Client: How does a helical minibinder grip a site made mostly of strands, where aromatic rings, charged side chains and backbone groups each need a different partner? The target is an antirepressor protein C-terminal domain-containing protein.

Target sequence: MNRTLDETAAVLGLKPRKFREQLRALRVLTQSGDLASQHRDRGYLFSDPRSRWNDNIKAYSHYAVIMVTERGVDWLAKQLSIGIKTHNKDAAA

Starting binder: STAAEQLITIIREAIRELRQARTLEEKKAVVRKYIEAAEQVKPANSQEARYKLQLHQILTRFDKGQISGAQLIGELEALLRRIMA

Modelled complex:
């Protein structure tokens, strides 16, 4: 089952904006929010291209939805545990 | 069926219909039909997403007048071979 970034954030217990900030810090996303090229073929995330007819310009508009694979959710959970200090450990210390 | 199999079917049908179309308007109608068909394909991985993107790009370039009908068919055939390889 593949999930959007917002769905993945929910599964990981993160707010969507914070999740995206962390993905940019990990260089999984570019600063513009696109999937970084080095992560496009690792089997964790991919961009699903979308097309929508735009009646104002009489042409198709193109965008992409970043999807996260089941392996990608597991991988991100590990990276975010490793890539950030745990909040609970810092509070306990 | 897989998204790759769905894309193969879409490309084969698009080529068939494009060869039968006689006017630019008919070819544009075929292309727009298959842009919408391809939009419904849900890729399961990055490779299938790349194939879907390549198909979108080929069809859109024709719709924008950036490639000829002959170039359109040639690019679709090349994509078909890549997916089937």
């Amino acid at each position: 089952m593949n999930r959007t970034l917002d769905e993945t954030a929910a599964v990981l217990g993160l707010k969507p904006r914070k999740f995206r900030e962390q993905l940019r810090a990990l260089r999984v996303l570019t600063q513009s929010g696109d999937l970084a090229s080095q992560h496009r073929d690792r089997g964790y995330l991919f961009s699903d291209p979308r097309s929508r007819w735009n009646d104002n310009i009489k042409a198709y508009s193109h965008y992409a939805v970043i999807m996260v694979t089941e392996r990608g959710v597991d991988w991100l959970a590990k990276q975010l545990s490793i890539g950030i200090k745990t909040h609970n450990k810092d509070a306990a210390a | 069926s897989t998204a790759a199999e769905q894309l193969i079917t879409i490309i084969r049908e698009a080529i068939r219909e494009l060869r039968q179309a006689r006017t630019l308007e008919e070819k544009k109608a075929v292309v727009r039909k298959y842009i919408e068909a391809a939009e419904q394909v849900k890729p399961a991985n990055s490779q299938e997403a790349r194939y879907k993107l390549q198909l979108h790009q080929i069809l859109t370039r024709f719709d924008k007048g950036q490639i000829s009908g002959a170039q359109l068919i040639g690019e679709l055939e090349a994509l078909l071979r890549r997916i089937m390889a």

Consultant: It faces the site with helices 2 and 3 and the loop between them. Each binding change described here is a computed prediction, as is each structure, and none is confirmed by measurement. Every trial makes one mutation in the best design so far and is compared with that design.

Client: Binder A49, in helix 3, rests against target F46. Tighter or looser binding after A49I?

Consultant: Looser, by prediction, so alanine stays. No reliable bound arrangement emerges; branched isoleucine may need more room than this spot offers.

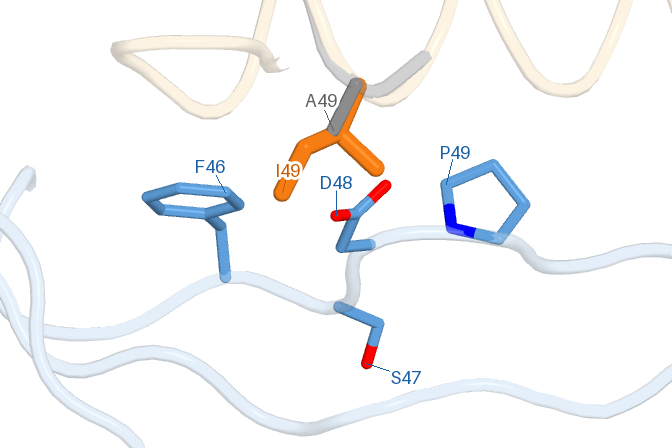
A49I overlaid on the earlier pose, with the old side chain gray, the new one orange, and target F46, S47, D48 and P49 blue. Each close-up shows one of several predicted models, with close polar atoms joined by dashes; the description keeps to bonds found in a majority of the models.

Client: In the binder's loop, P43 touches target F46 and D48. What does P43Y do to binding?

Consultant: It greatly weakens predicted binding. The binder's placement becomes uncertain, perhaps because proline's compact ring both fits the surface and shapes the loop.

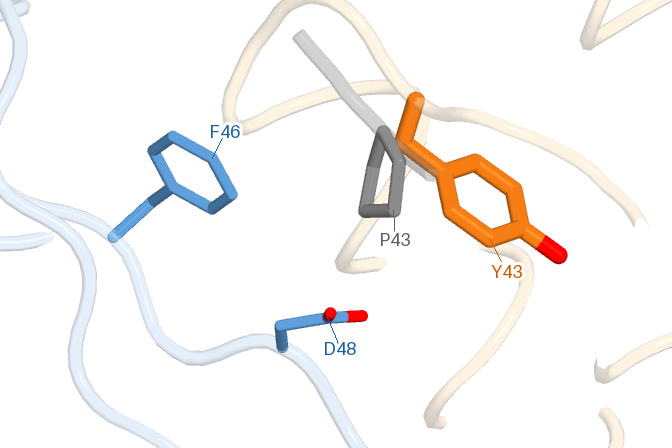
P43Y beside target F46 and D48.

Client: Binder E39, in helix 2, touches target R50 and S51 and hydrogen-bonds to the S51 backbone. E39D would impair recognition of the target. True?

Consultant: Not true; predicted recognition improves greatly, and E39D is carried forward. Aspartate keeps those contacts and adds a salt bridge to target R50. The shorter side chain probably positions the negative charge better.

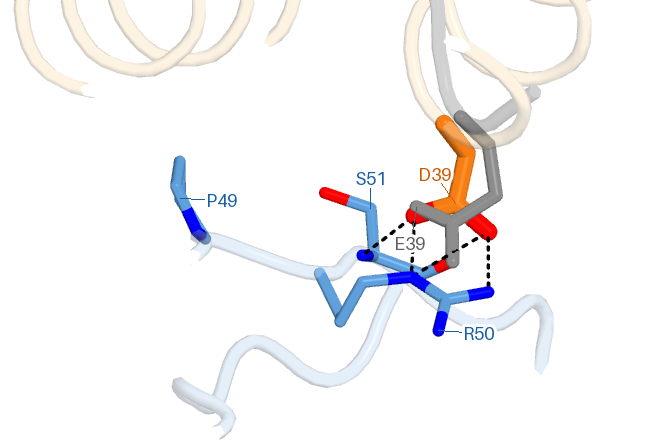
E39D with target P49, R50 and S51.

Client: On the same helix, I35 lies against target Y60. If I35H went in, would the complex be more or less stable?

Consultant: About equally stable in the prediction, so isoleucine stays. Histidine still meets Y60, which may suffice, although binder R32 loses its Y60 contact and binder H56 its hydrogen bond to target S51.

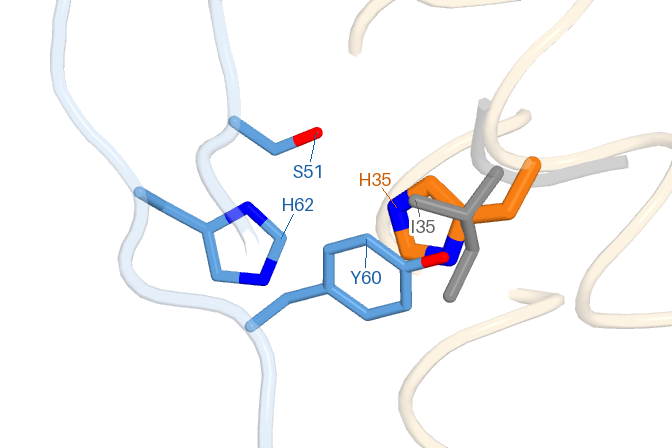
I35H near target S51, Y60 and H62.

Client: In the best design so far, E36 of helix 2 hydrogen-bonds to target Y60. Tighter or looser after E36Q?

Consultant: Looser, as modelled. Glutamine makes no lasting target contact, plausibly because a neutral amide accepts tyrosine's hydrogen bond less strongly than a carboxylate does.

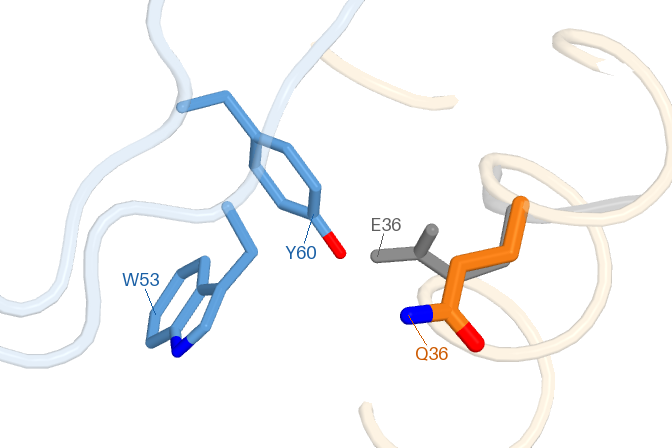
E36Q with target W53 and Y60.

Client: The backbone of binder loop residue A44 hydrogen-bonds to target N2. What does A44V do to binding?

Consultant: Nothing notable; predicted binding holds steady, and alanine stays. Valine keeps the bond, which needs no side-chain atom.

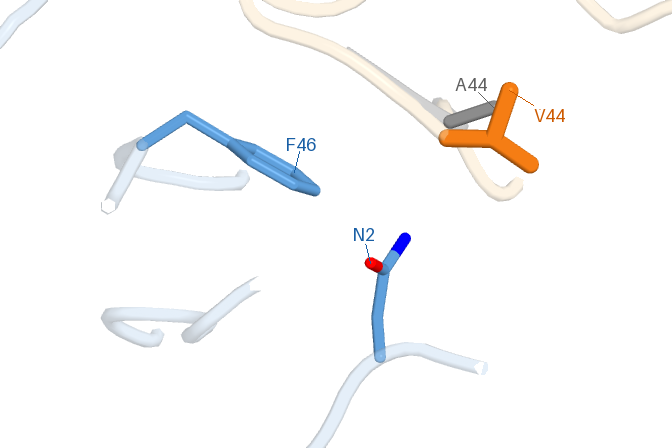
A44V beside target N2 and F46.

Client: Binder K52, in helix 3, forms a salt bridge with target D48, touches target P49 and hydrogen-bonds to its backbone, but sits near the target's positive R50. Would K52F impair recognition?

Consultant: Yes, severely, according to the prediction. No dependable binding mode remains. Phenylalanine removes the possible repulsion, but losing the salt bridge and hydrogen bond probably costs far more.

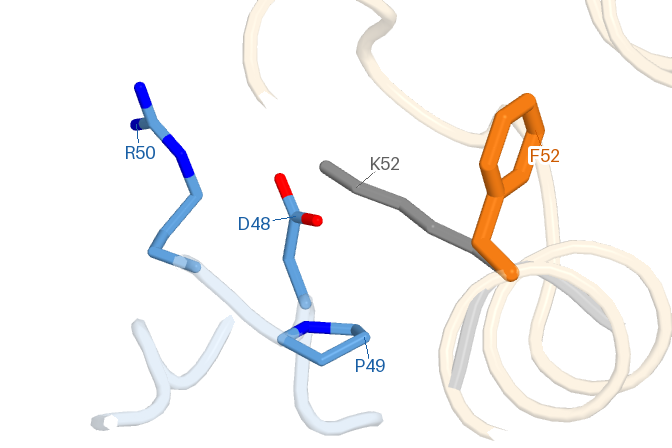
K52F overlaid on the earlier pose, with target D48, P49 and R50.

Client: Binder D39 pairs with target R50 and bonds to the target's S51 backbone. Would the complex be more or less stable with D39V?

Consultant: Much less stable, as computed. Valine touches only S51, while binder T60 gains a contact with target Y60. That apparently cannot replace the carboxylate's polar bonds.

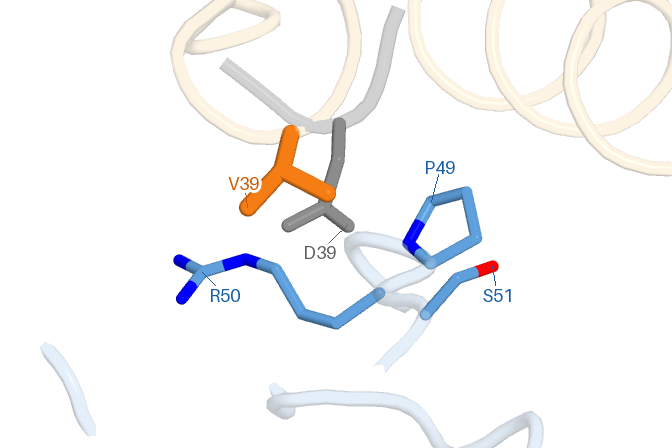
D39V with target P49, R50 and S51.

Client: Leucine offers more hydrophobic surface in place of that same aspartate. Tighter or looser after D39L?

Consultant: Predicted binding is far looser. The binder has no well-defined position, suggesting that nonpolar bulk is a poor substitute for the acid.

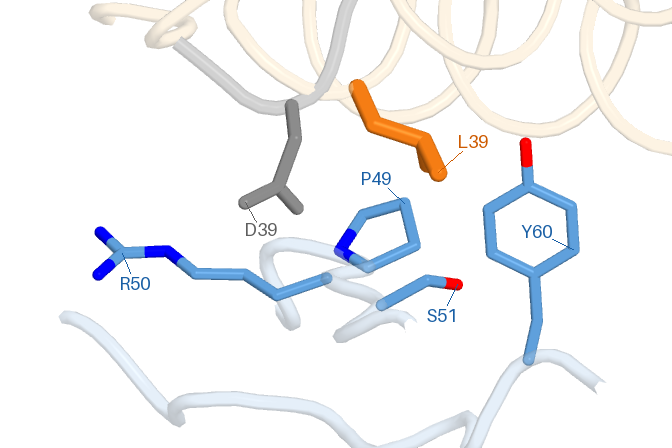
D39L among target P49, R50, S51 and Y60.

Client: Back to binder E36 and its hydrogen bond with target Y60. What does E36R do?

Consultant: It weakens modelled binding. Arginine lies against Y60 without that bond. Glutamine loses it too, so the bond itself seems to matter.

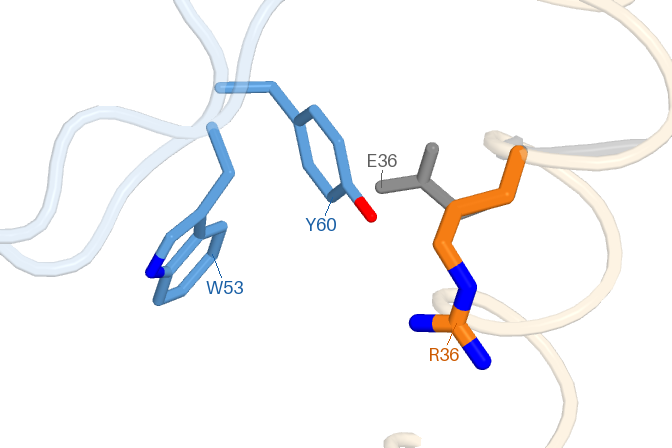
E36R with target W53 and Y60.

Client: D39R reverses the binder charge facing target R50 and S51. Recognition would suffer. True?

Consultant: True, and the predicted loss is large. No convincing complex emerges. Arginine would likely repel target R50, and its side chain cannot accept a backbone hydrogen bond.

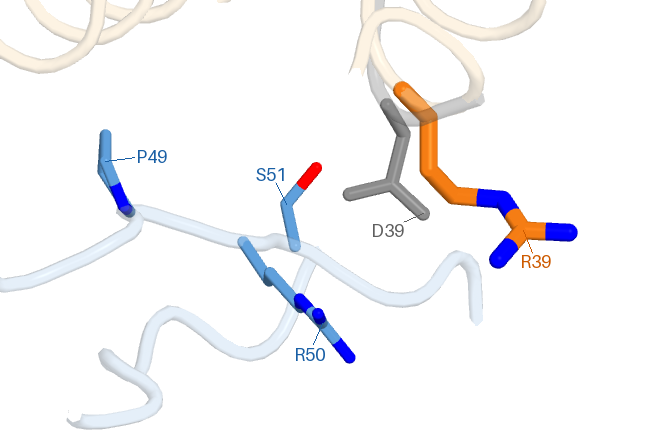
D39R beside target P49, R50 and S51.

Client: Binder L53, in helix 3, leans on target P49. Would L53Q make the complex more or less stable?

Consultant: Far less stable, by prediction. The docking becomes uncertain; polar glutamine is probably a poor cover for proline's hydrocarbon ring.

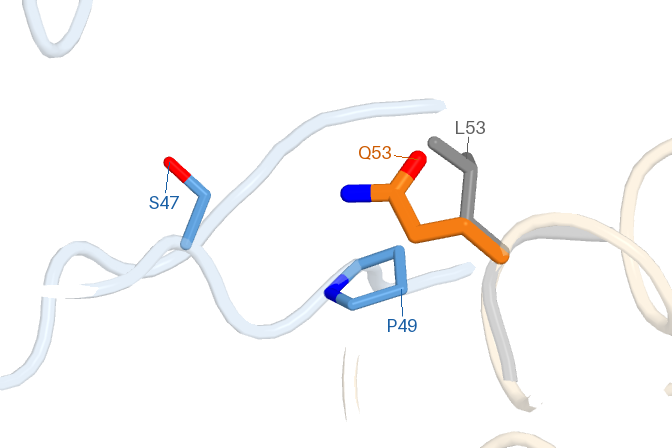
L53Q overlaid on the earlier pose, with target S47 and P49.

Client: Binder A44 holds target N2 through its backbone. Tighter or looser after A44L?

Consultant: Neither, really, in the prediction, so alanine remains. The bond survives as it does with valine, suggesting that side-chain size matters little here.

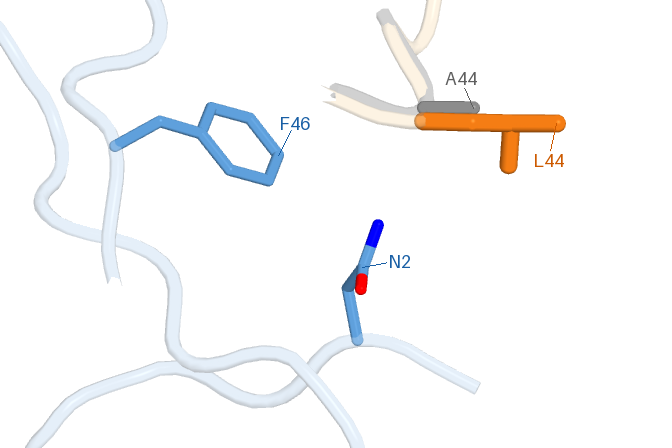
A44L beside target N2 and F46.

Client: K42, in the binder's loop, has no consistent contact with the target. What does K42R do to binding?

Consultant: It strengthens predicted binding, making E39D/K42R the best design so far. The new arginine lies against target R50 despite their like charges. Flat guanidinium groups can stack, which may outweigh the repulsion.

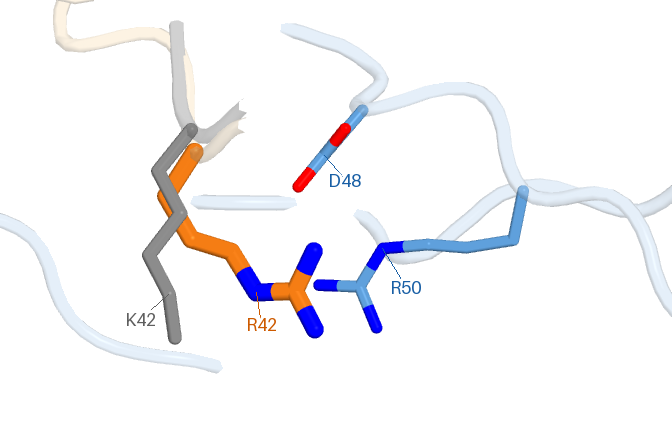
K42R with target D48 and R50.

Client: P43D replaces the binder proline resting on target F46 and D48. It would impair recognition. True?

Consultant: True; computed recognition falls sharply. The binder cannot be placed reliably. Aspartate may repel D48, but tyrosine also fares badly, so losing proline's shape is the likelier shared cause.

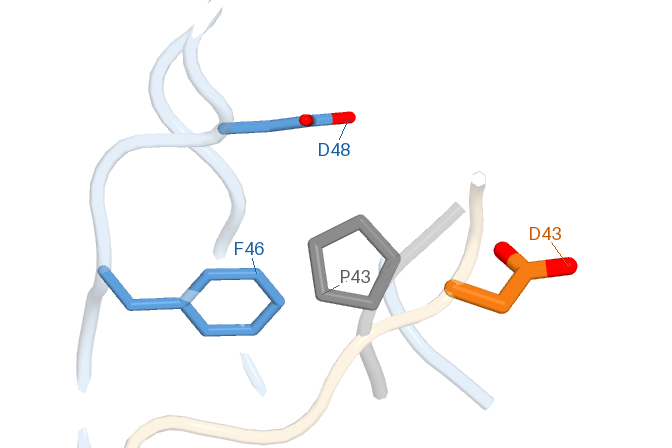
P43D overlaid on the earlier pose, with target F46 and D48.

Client: Binder H56, in helix 3, touches target P49 and hydrogen-bonds to target S51. More or less stable with H56L?

Consultant: The complex is predicted to be more stable, and H56L is kept. Leucine gives up the hydrogen bond but stays against P49. A nonpolar partner for that ring is presumably worth more than the bond.

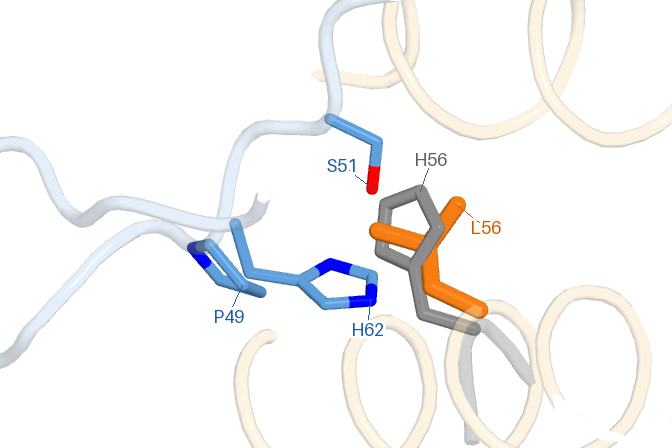
H56L with target P49, S51 and H62.

Client: Binder A49 still sits against target F46. Tighter or looser after A49M?

Consultant: Far looser, as modelled, so alanine stays. Methionine touches target P49 instead, and binder A44 loses its backbone bond to target N2. As with isoleucine, extra bulk probably disturbs how the binder sits.

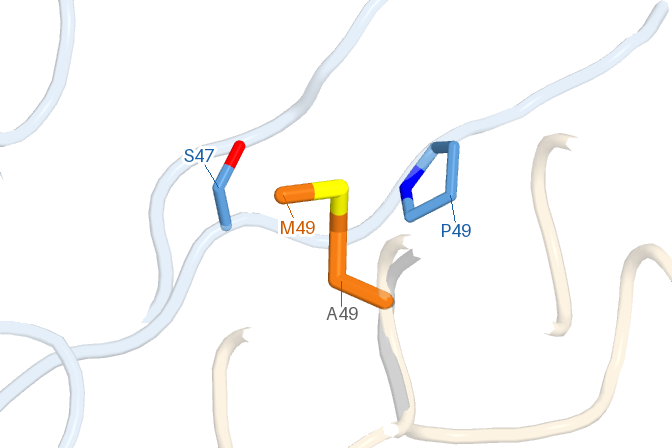
A49M with the old binder overlaid on the new pose, beside target S47 and P49.

Client: Which design ranks best overall?

Consultant: E39D/K42R/H56L, which ranks far above the start and has a confidently predicted interface. In that model, binder D39 still touches target R50 and bonds to the S51 backbone, but its salt bridge is with target R52.

Final binder: STAAEQLITIIREAIRELRQARTLEEKKAVVRKYIEAADQVRPANSQEARYKLQLLQILTRFDKGQISGAQLIGELEALLRRIMA

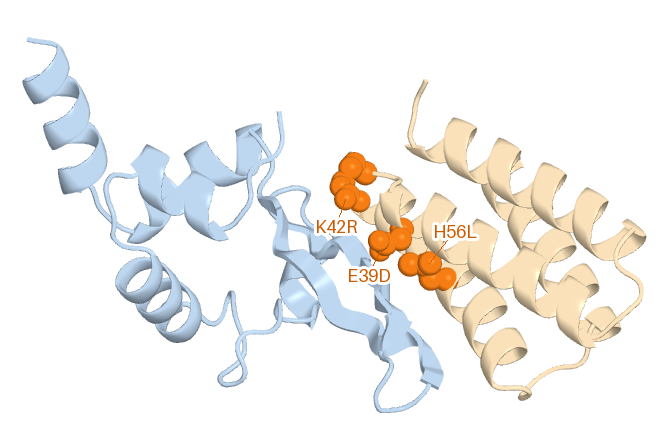
The whole final complex, with the target pale blue, the binder pale orange and the E39D/K42R/H56L side chains as orange spheres.

Client: So what does this target want from a binder?

Consultant: The predictions favor a snug nonpolar center: binder P43 and a small A49 against target F46, and leucines at binder positions 53 and 56 against target P49.

Around it, they favor well-placed charges. Binder position 39 does best as aspartate, near the target's arginines and S51 backbone. Binder K52 serves target D48 and the P49 backbone, binder E36 bonds to target Y60, and binder R42 lies against target R50. Binder R32, R50 and T60 also meet target W53, D41 and H62 respectively, but no trial tests their importance.

Binder position 44 tolerates valine or leucine, and 35 tolerates histidine, without gain. The predictions disfavor bulk at 49, tyrosine or aspartate at 43, glutamine at 53, phenylalanine at 52, and giving up the acid at 36 or, especially, 39.